# Reading mutations at a minibinder's interface with FlgB

Target, the flagellar basal body rod protein FlgB from Planctomycetota: MMLFHGVVNSGTVPVLEKVLAYTEARHRMLTENIANIDTPGYKARQLNVPAFQNALKEALSKRQGDRSPLHVRGTSEFQEGASGRLEVAPTEEPAENILFHDRTNMRIEKQMAMLAENTLMHQIAADRLKGRFDSLMTAIRGRVS

Starting minibinder, 63 residues: MTLKEKYEEFEKRVPDKVLVKPLKKQREFLEKRVKEGKITEDTGQTLLKQMIYFFDIIIEKEK

Co-folded model of the target and the binder:
């Protein structure tokens, strides 16, 4: 029991979990924006990635050790839920982005580039988290054998 | 700094070469889209900067 709590809060595990939750929500937002790029009246959603990254860095600087919980200060776009899992709510793009309707190709390409970035962030975080749990499982098996 | 220069500076700091290859591919993708006029240089720089910052957070905490 104590071992699993230590793994959940060990090193980068809680950082990776927050990134996974964030990139999952951002992926849904970006795919919705792309699917509706030509939908009249659709207001694209956005997430302030620098604000999230800064909140992560702040949480790390205030963390009371590599085995303690990571607590991320909430914003209007994200907050920790009762389980500690990050809950993310994208917001509407500012009105000035609407003024570029006649540049649809540049808008879709920007969304596509952000989606590629987000997919890479998610994949890296998922691979790193799996690696951390696989290493734990190997150590547990070595101890019992 | 150009996208290439930003990536090369990051590469010198990274002990884990597995992380560098995906970022190199992303940099090359962004450079191509900027040259084709599909995204602005500012957009490309912002996206690459966000990826580098993410990697710095993860790498700094891994031993």
């Amino acid at each position: 029991m104590m071992l699993f709590h230590g793994v959940v809060n060990s090193g980068t595990v809680p950082v990776l979990e927050k990134v996974l939750a964030y990139t999952e929500a951002r992926h849904r937002m970006l795919t919705e924006n792309i699917a509706n790029i030509d939908t009249p009246g659709y207001k694209a959603r956005q997430l302030n990635v620098p604000a999230f990254q800064n909140a992560l860095k702040e949480a790390l600087s205030k963390r009371q050790g590599d085995r303690s919980p990571l607590h991320v200060r909430g914003t209007s776009e994200f907050q920790e839920g009762a389980s500690g899992r990050l809950e993310v709510a994208p917001t509407e793009e500012p009105a000035e982005n609407i003024l570029f309707h006649d540049r649809t190709n540049m808008r879709i390409e920007k969304q596509m580039a952000m989606l590629a970035e987000n997919t890479l962030m998610h994949q890296i975080a998922a691979d790193r988290l799996k690696g951390r749990f696989d290493s734990l499982m190997t150590a547990i098996r070595g101890r019992v054998s | 700094m150009t996208l290439k220069e930003k990536y090369e500076e990051f590469e010198k700091r990274v002990p884990d070469k597995v992380l560098v290859k995906p970022l190199k591919k992303q940099r090359e993708f962004l450079e191509k889209r900027v040259k084709e006029g599909k995204i602005t240089e500012d957009t490309g720089q912002t996206l690459l900067k966000q990826m580098i910052y993410f990697f710095d957070i993860i790498i700094e905490k891994e031993k």

The site on FlgB is almost entirely helical. Target residues Ala113, Met114, Leu120, Met121 and Ile124 form a nonpolar stretch, interrupted by Glu117 and flanked by Glu109 and Arg128. Neighboring target helices contribute Thr12, Val19, Gln53 and Leu60. The binder meets this surface mainly with its second and third helices and the loop between them.

Every structure and binding outcome here comes from computation rather than experiment. Each round mutates the parent sequence, meaning the best design so far, and is judged against it.

## Round 1: L47H

Does L47H make the binder–target association less stable?

Prediction: Yes, far less stable, and the parent sequence stays. Leu47, on the binder's third helix, rests against target Ala113, Met114 and Glu117. The histidine variant cannot be placed reliably on the target, so its contacts are unknown. A rigid, polar ring may fit this largely nonpolar spot poorly.

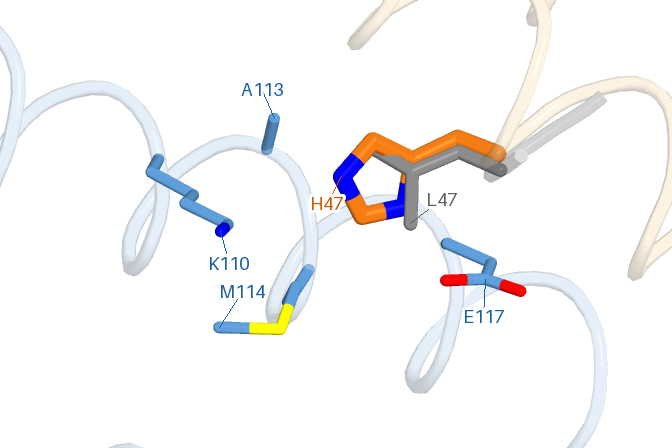
L47H beside target Lys110, Ala113, Met114 and Glu117, with the old side chain in gray, the new one in orange and target residues in blue. In every panel, a dashed line is a polar contact in that particular model; the description keeps to bonds found in a majority of the models.

## Round 2: Q50N/Y53Q

Is Q50N/Y53Q a stronger binder than the parent sequence, or a weaker one?

Prediction: A stronger binder, and both third-helix mutations carry forward. Binder Asn50 keeps glutamine's contact with target Val49 and the backbone hydrogen bond to target Gln53, but lacks its hydrogen bond to Glu117. Replacing binder Tyr53 preserves packing on target Gln53 while giving up Lys57 and a hydrogen bond to Asn54. These losses do not explain the gain, and neither mutation can be credited alone.

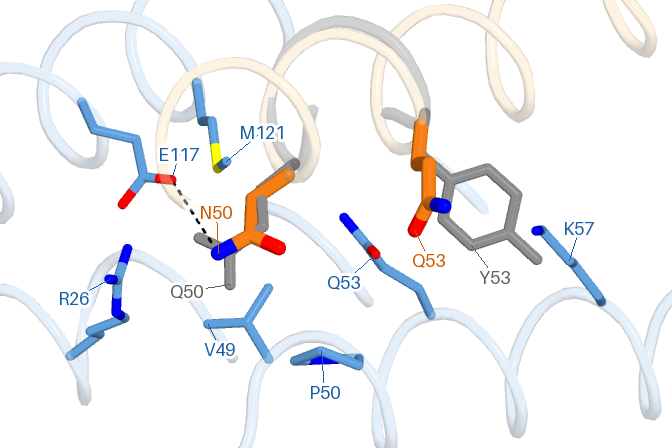
Q50N/Y53Q near target Val49, Gln53, Lys57 and Glu117.

## Round 3: L47Y

How does L47Y rate as a change to binding?

Prediction: Very harmful, most likely, so Leu47 stays. Tyrosine meets the same target residues as leucine: Ala113, Met114 and Glu117. Elsewhere, binder Pro22 leaves target Leu120, while binder Gln26 and Phe54 reach target Ala116 and Tyr22, respectively. The shifts suggest that making room for the ring disturbs how the helices sit.

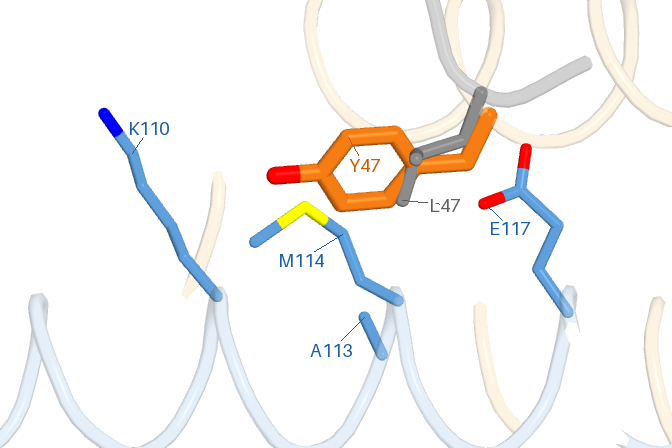
L47Y against target Ala113, Met114 and Glu117.

## Round 4: L19M/Q53N

Should L19M/Q53N bind the target worse than the parent sequence?

Prediction: No, it should bind better, and it becomes the parent sequence. On the binder's second helix, Leu19 lies against target Ile124 and Arg128, whereas Met19 only grazes Arg128. Binder Asp16 also loses its salt bridge to that arginine. At binder position 53, asparagine replaces packing on target Gln53 with a hydrogen bond. That bond may outweigh the losses, though the two mutations are not tested separately.

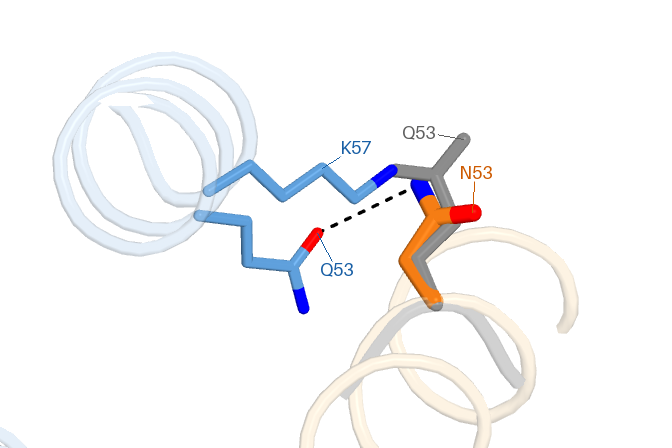
Q53N beside target Gln53 and Lys57.

## Round 5: E62D

Is the association less stable with E62D?

Prediction: No, stability is about the same, and the parent sequence stays. Glu62, near the binder's C terminus, forms a salt bridge with target Arg128, while the shorter aspartate finds no lasting partner. Binder Met51 loses target Leu120 and Met121, and binder Gln26 gains Ala116. The salt bridge seems dispensable, perhaps because water competes well for these charges.

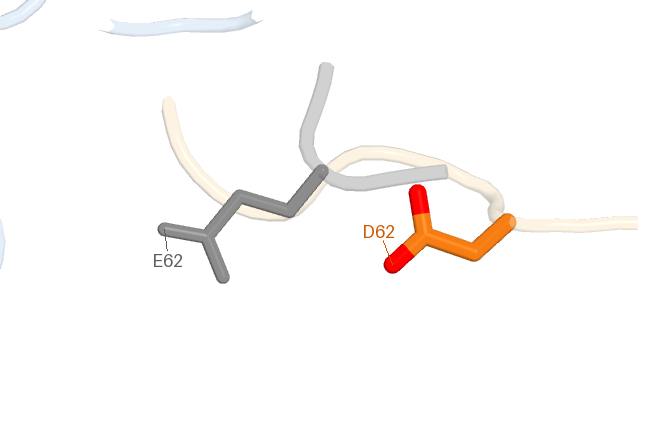
E62D, with the old binder laid onto the new pose and no target residue close enough to draw.

## Round 6: I58W

Which better describes I58W: a stronger binder than the parent sequence, or a weaker one?

Prediction: A weaker one, so it is dropped. Ile58, on the binder's third helix, lightly brushes target Thr12, Leu16, Ile124 and Arg128. Tryptophan presses against Val15, Leu16, Ile124 and Arg128, but binder Pro22 loses target Leu120. Fuller local packing may come at the expense of the fit elsewhere.

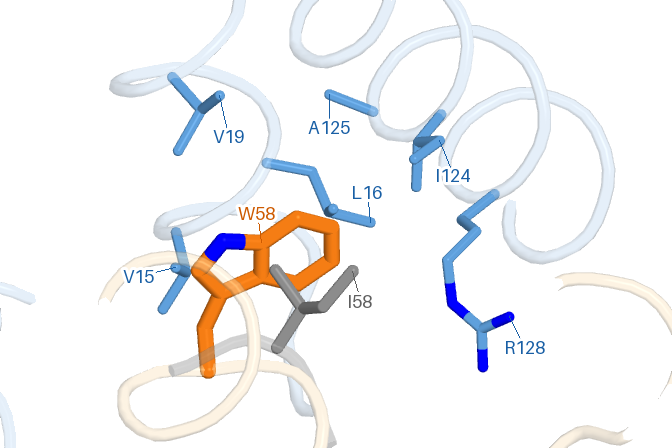
I58W among target Val15, Leu16, Ile124 and Arg128.

## Round 7: L47H/K61H

How should the effect of L47H/K61H on binding be rated?

Prediction: Very harmful, most likely, and neither mutation is kept. Binder His47 holds target Ala113 and Met114 but loses leucine's contact with Glu117. Farther along the helix, His61 keeps lysine's contact with target Leu60 but not Thr12, and binder Phe55 gains target Met121. Since L47H alone does so poorly in round 1, it is the likelier cause.

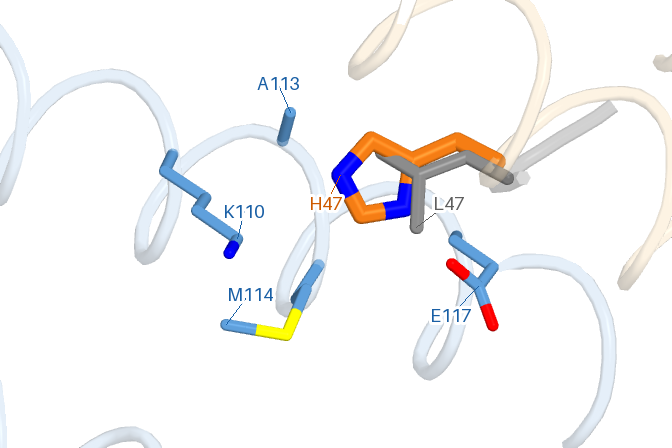
L47H facing target Lys110, Ala113, Met114 and Glu117.

## Round 8: L47I/F54L

Is L47I/F54L expected to bind worse than the parent sequence?

Prediction: Yes, worse, so the parent sequence stays. Binder Ile47 keeps leucine's partners. On the same helix, Leu54 retains target Val19 and Met121 but lacks phenylalanine's contact with Ile124. Binder Gln26 and Ile57 lose target Leu120 and Leu56, respectively, and binder Asn53 loses its hydrogen bond. Even conservative swaps can apparently unsettle distant contacts, though either mutation could be responsible.

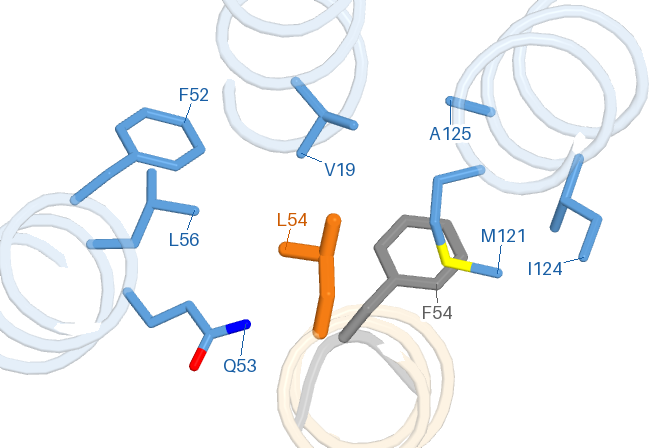
F54L near target Val19, Met121 and Ile124.

## Round 9: P22I/N53Y

Does P22I/N53Y destabilize the complex?

Prediction: Yes, it becomes far less stable, and both mutations are dropped. Ile22, on the binder's second helix, contacts target Leu120 as proline does. Binder Tyr53 lies against target Gln53 without asparagine's hydrogen bond. Binder Phe29 loses target Ala113, while binder Asp56 gains a salt bridge to target Lys57. The cost could come from the missing hydrogen bond, a change in helix shape without proline, or both.

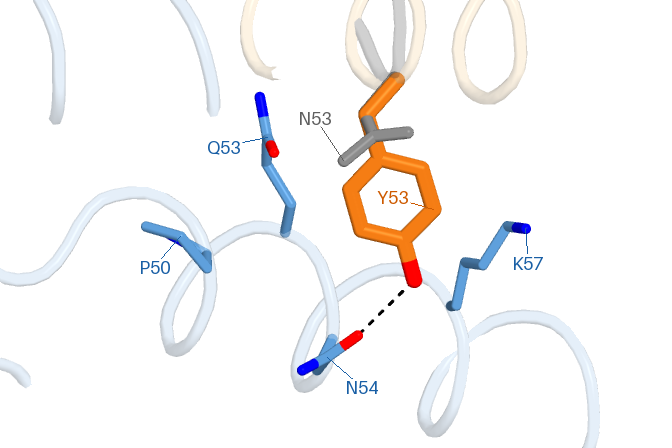
N53Y beside target Pro50, Gln53, Asn54 and Lys57.

## Round 10: I39E

Does I39E give a stronger binder than the parent sequence, or a weaker one?

Prediction: A much weaker one, so Ile39 stays. This binder loop residue rests on target Glu109, whereas glutamate contacts Lys110 instead. Binder Arg33 adds packing on target Glu109 and a hydrogen bond to its backbone, evidently without compensating. Trading a nonpolar side chain for a negative charge near Glu109 plausibly explains the loss.

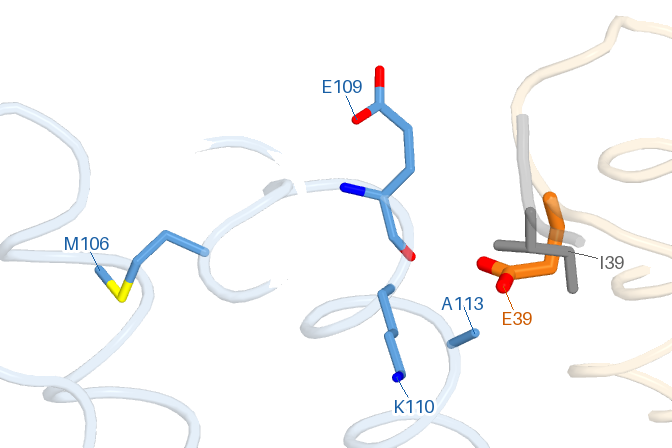
I39E near target Met106, Glu109, Lys110 and Ala113.

## Round 11: K61A

How does K61A rate as a change to binding?

Prediction: Beneficial, most likely, and it joins the parent sequence. Lys61, late in the binder's third helix, contacts target Thr12 and Leu60. Alanine sits against Val15 and Leu60, while binder Thr43 loses target Lys110. A methyl group probably suits these nonpolar neighbors better than a long, charged chain, and alanine also favors helices.

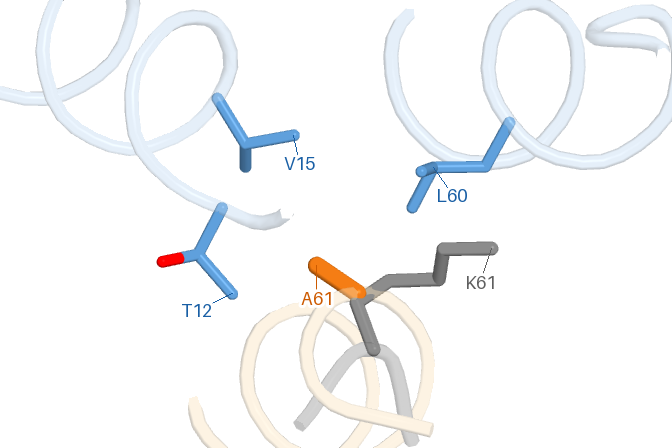
K61A beside target Thr12, Val15 and Leu60.

## Round 12: K38H/E60L

Should K38H/E60L bind worse than the parent sequence?

Prediction: No, about the same, and the pair is not carried forward. In the binder's loop, His38 takes over lysine's contact with target Glu109. On the third helix, binder Leu60 meets target Leu60 just as glutamate does. Neither original charge appears essential, although opposing effects could cancel.

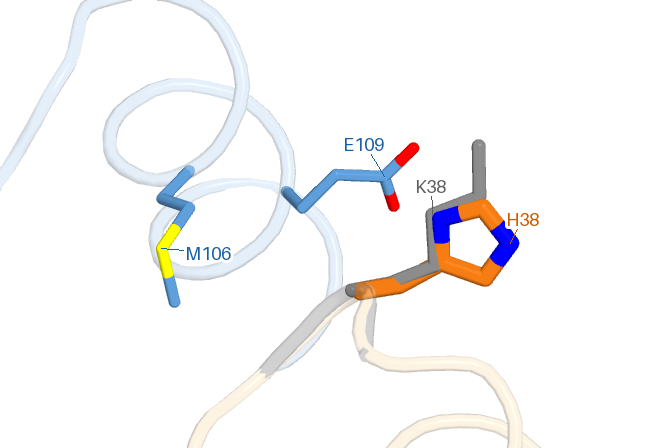
K38H near target Met106 and Glu109.

## Round 13: R33H

Does R33H make the association less stable?

Prediction: No, stability is about the same, and Arg33 stays. This arginine on the binder's second helix forms a salt bridge with target Glu109, which histidine hardly reaches. As in round 5, a charge pair at the edge of the site seems to add little.

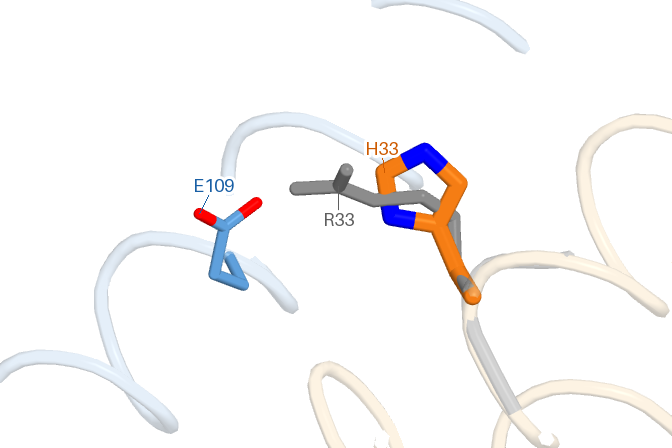
R33H beside target Glu109.

## Round 14: G37L/M51K

Is G37L/M51K a stronger binder than the parent sequence, or a weaker one?

Prediction: A far weaker one, and it is dropped. In the binder's loop, Gly37 skims target Met106, while Leu37 makes no persistent contact. Binder Met51, on the third helix, lies across target Glu117, Leu120 and Met121. Lysine loses Met121, and binder Ile58 loses target Arg128. Burying a charge here is probably costly even beside Glu117, but replacing a flexible glycine could also strain the loop.

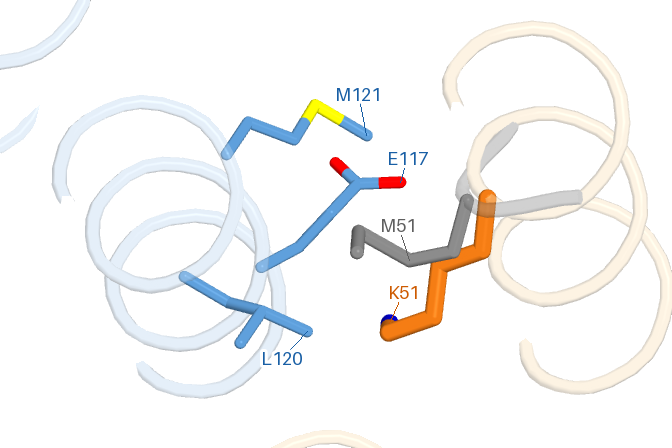
M51K against target Glu117, Leu120 and Met121.

## Round 15: L47G

How should the effect of L47G on binding be rated?

Prediction: Neutral, most likely, so the parent sequence keeps Leu47. Glycine gives up target Ala113 and Met114 and only brushes Glu117. Binder Asn50 also loses a hydrogen bond to Glu117 that it makes in the current parent sequence. The contacts do not explain why this costs so little. The result suggests that histidine and tyrosine suffer from their ill-fitting rings more than from the absence of leucine.

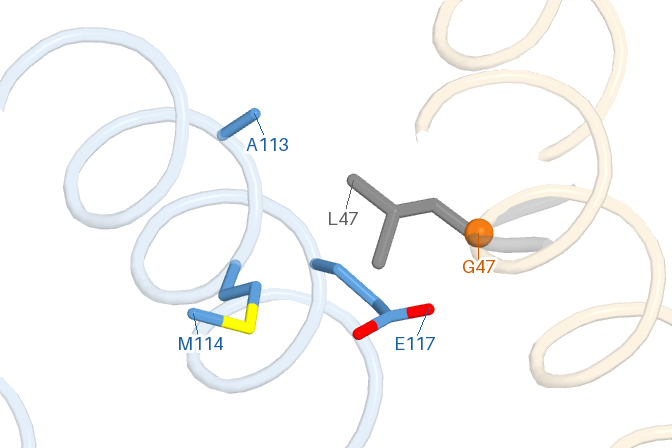
L47G facing target Ala113, Met114 and Glu117.

## Round 16: I57W

Is I57W expected to bind worse than the parent sequence?

Prediction: Yes, worse, so Ile57 stays. From the binder's third helix, isoleucine contacts target Gln53, Leu56 and Lys57, while tryptophan meets Val15, Lys57 and Leu60. Binder Gln26 gains target Ala116, but binder Met51 and Ala61 lose target Met121 and Val15, respectively, and binder Asn53 loses its hydrogen bond. The large ring may be displacing its neighbors.

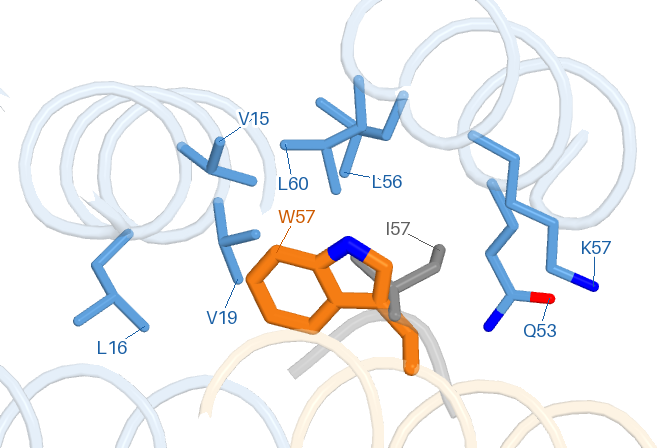
I57W among target Val15, Gln53, Leu56, Lys57 and Leu60.

## Round 17: F54V

Is the complex less stable with F54V?

Prediction: No, stability is about the same, and Phe54 stays. Binder Val54 keeps target Val19 and Met121 but not Ile124, which binder Met19 now contacts. Binder Gln26 gains packing on target Ala116 and a hydrogen bond to its backbone. Meanwhile, binder Phe29, Met51 and Ile58 lose target Ala113, Met121 and Arg128, respectively. The gains and losses may roughly balance.

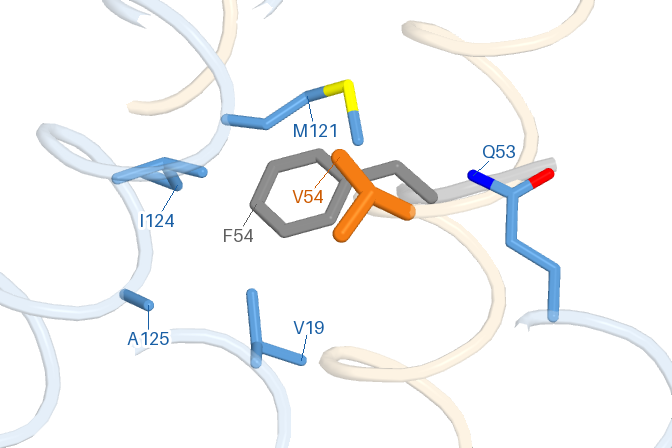
F54V near target Val19, Met121 and Ile124.

## The best design: L19M/Q50N/Y53N/K61A

The best design is the one from round 11, which includes the mutations kept in rounds 2 and 4. It is predicted to bind far better than the starting design, and its interface is modelled with confidence.

Final sequence: MTLKEKYEEFEKRVPDKVMVKPLKKQREFLEKRVKEGKITEDTGQTLLKNMINFFDIIIEAEK

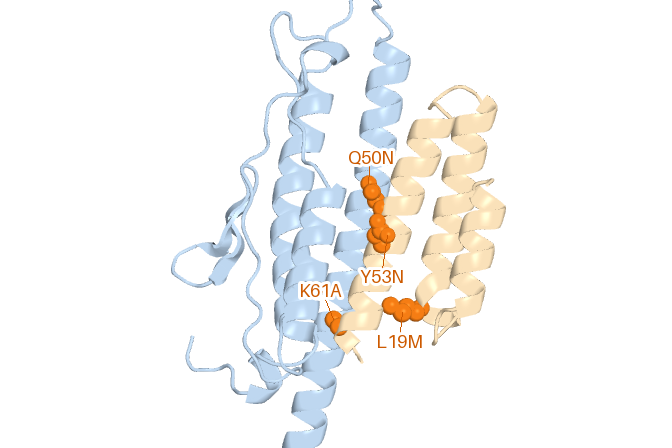
The whole final complex, with the target in pale blue, the binder in pale orange and the side chains of L19M/Q50N/Y53N/K61A as orange spheres.

## What FlgB wants from a binder

The predictions favor a nonpolar face on the binder's third helix. Leu47, Met51, Phe54 and Phe55 cover the target stretch from Ala113 to Ile124, supported by Pro22, Gln26 and Phe29 on the second helix. Smaller side chains are tolerated in places, including glycine at 47 or valine at 54.

Around that face, they favor a small residue at binder position 61, against target Val15 and Leu60, and nonpolar Ile39 in the binder's loop. Short polar side chains at binder positions 50 and 53 hydrogen-bond to target Gln53, although their support, like that for Met19, comes only from paired mutations. The salt bridges from binder Arg33 and Glu62 each appear optional.

The predictions disfavor histidine or tyrosine at binder position 47, tryptophan at 57 or 58, and glutamate at 39. Lysine at 51 and tyrosine at 53 are also suspect, with less direct evidence. Overall, a compact fit is predicted to serve this target better than added bulk.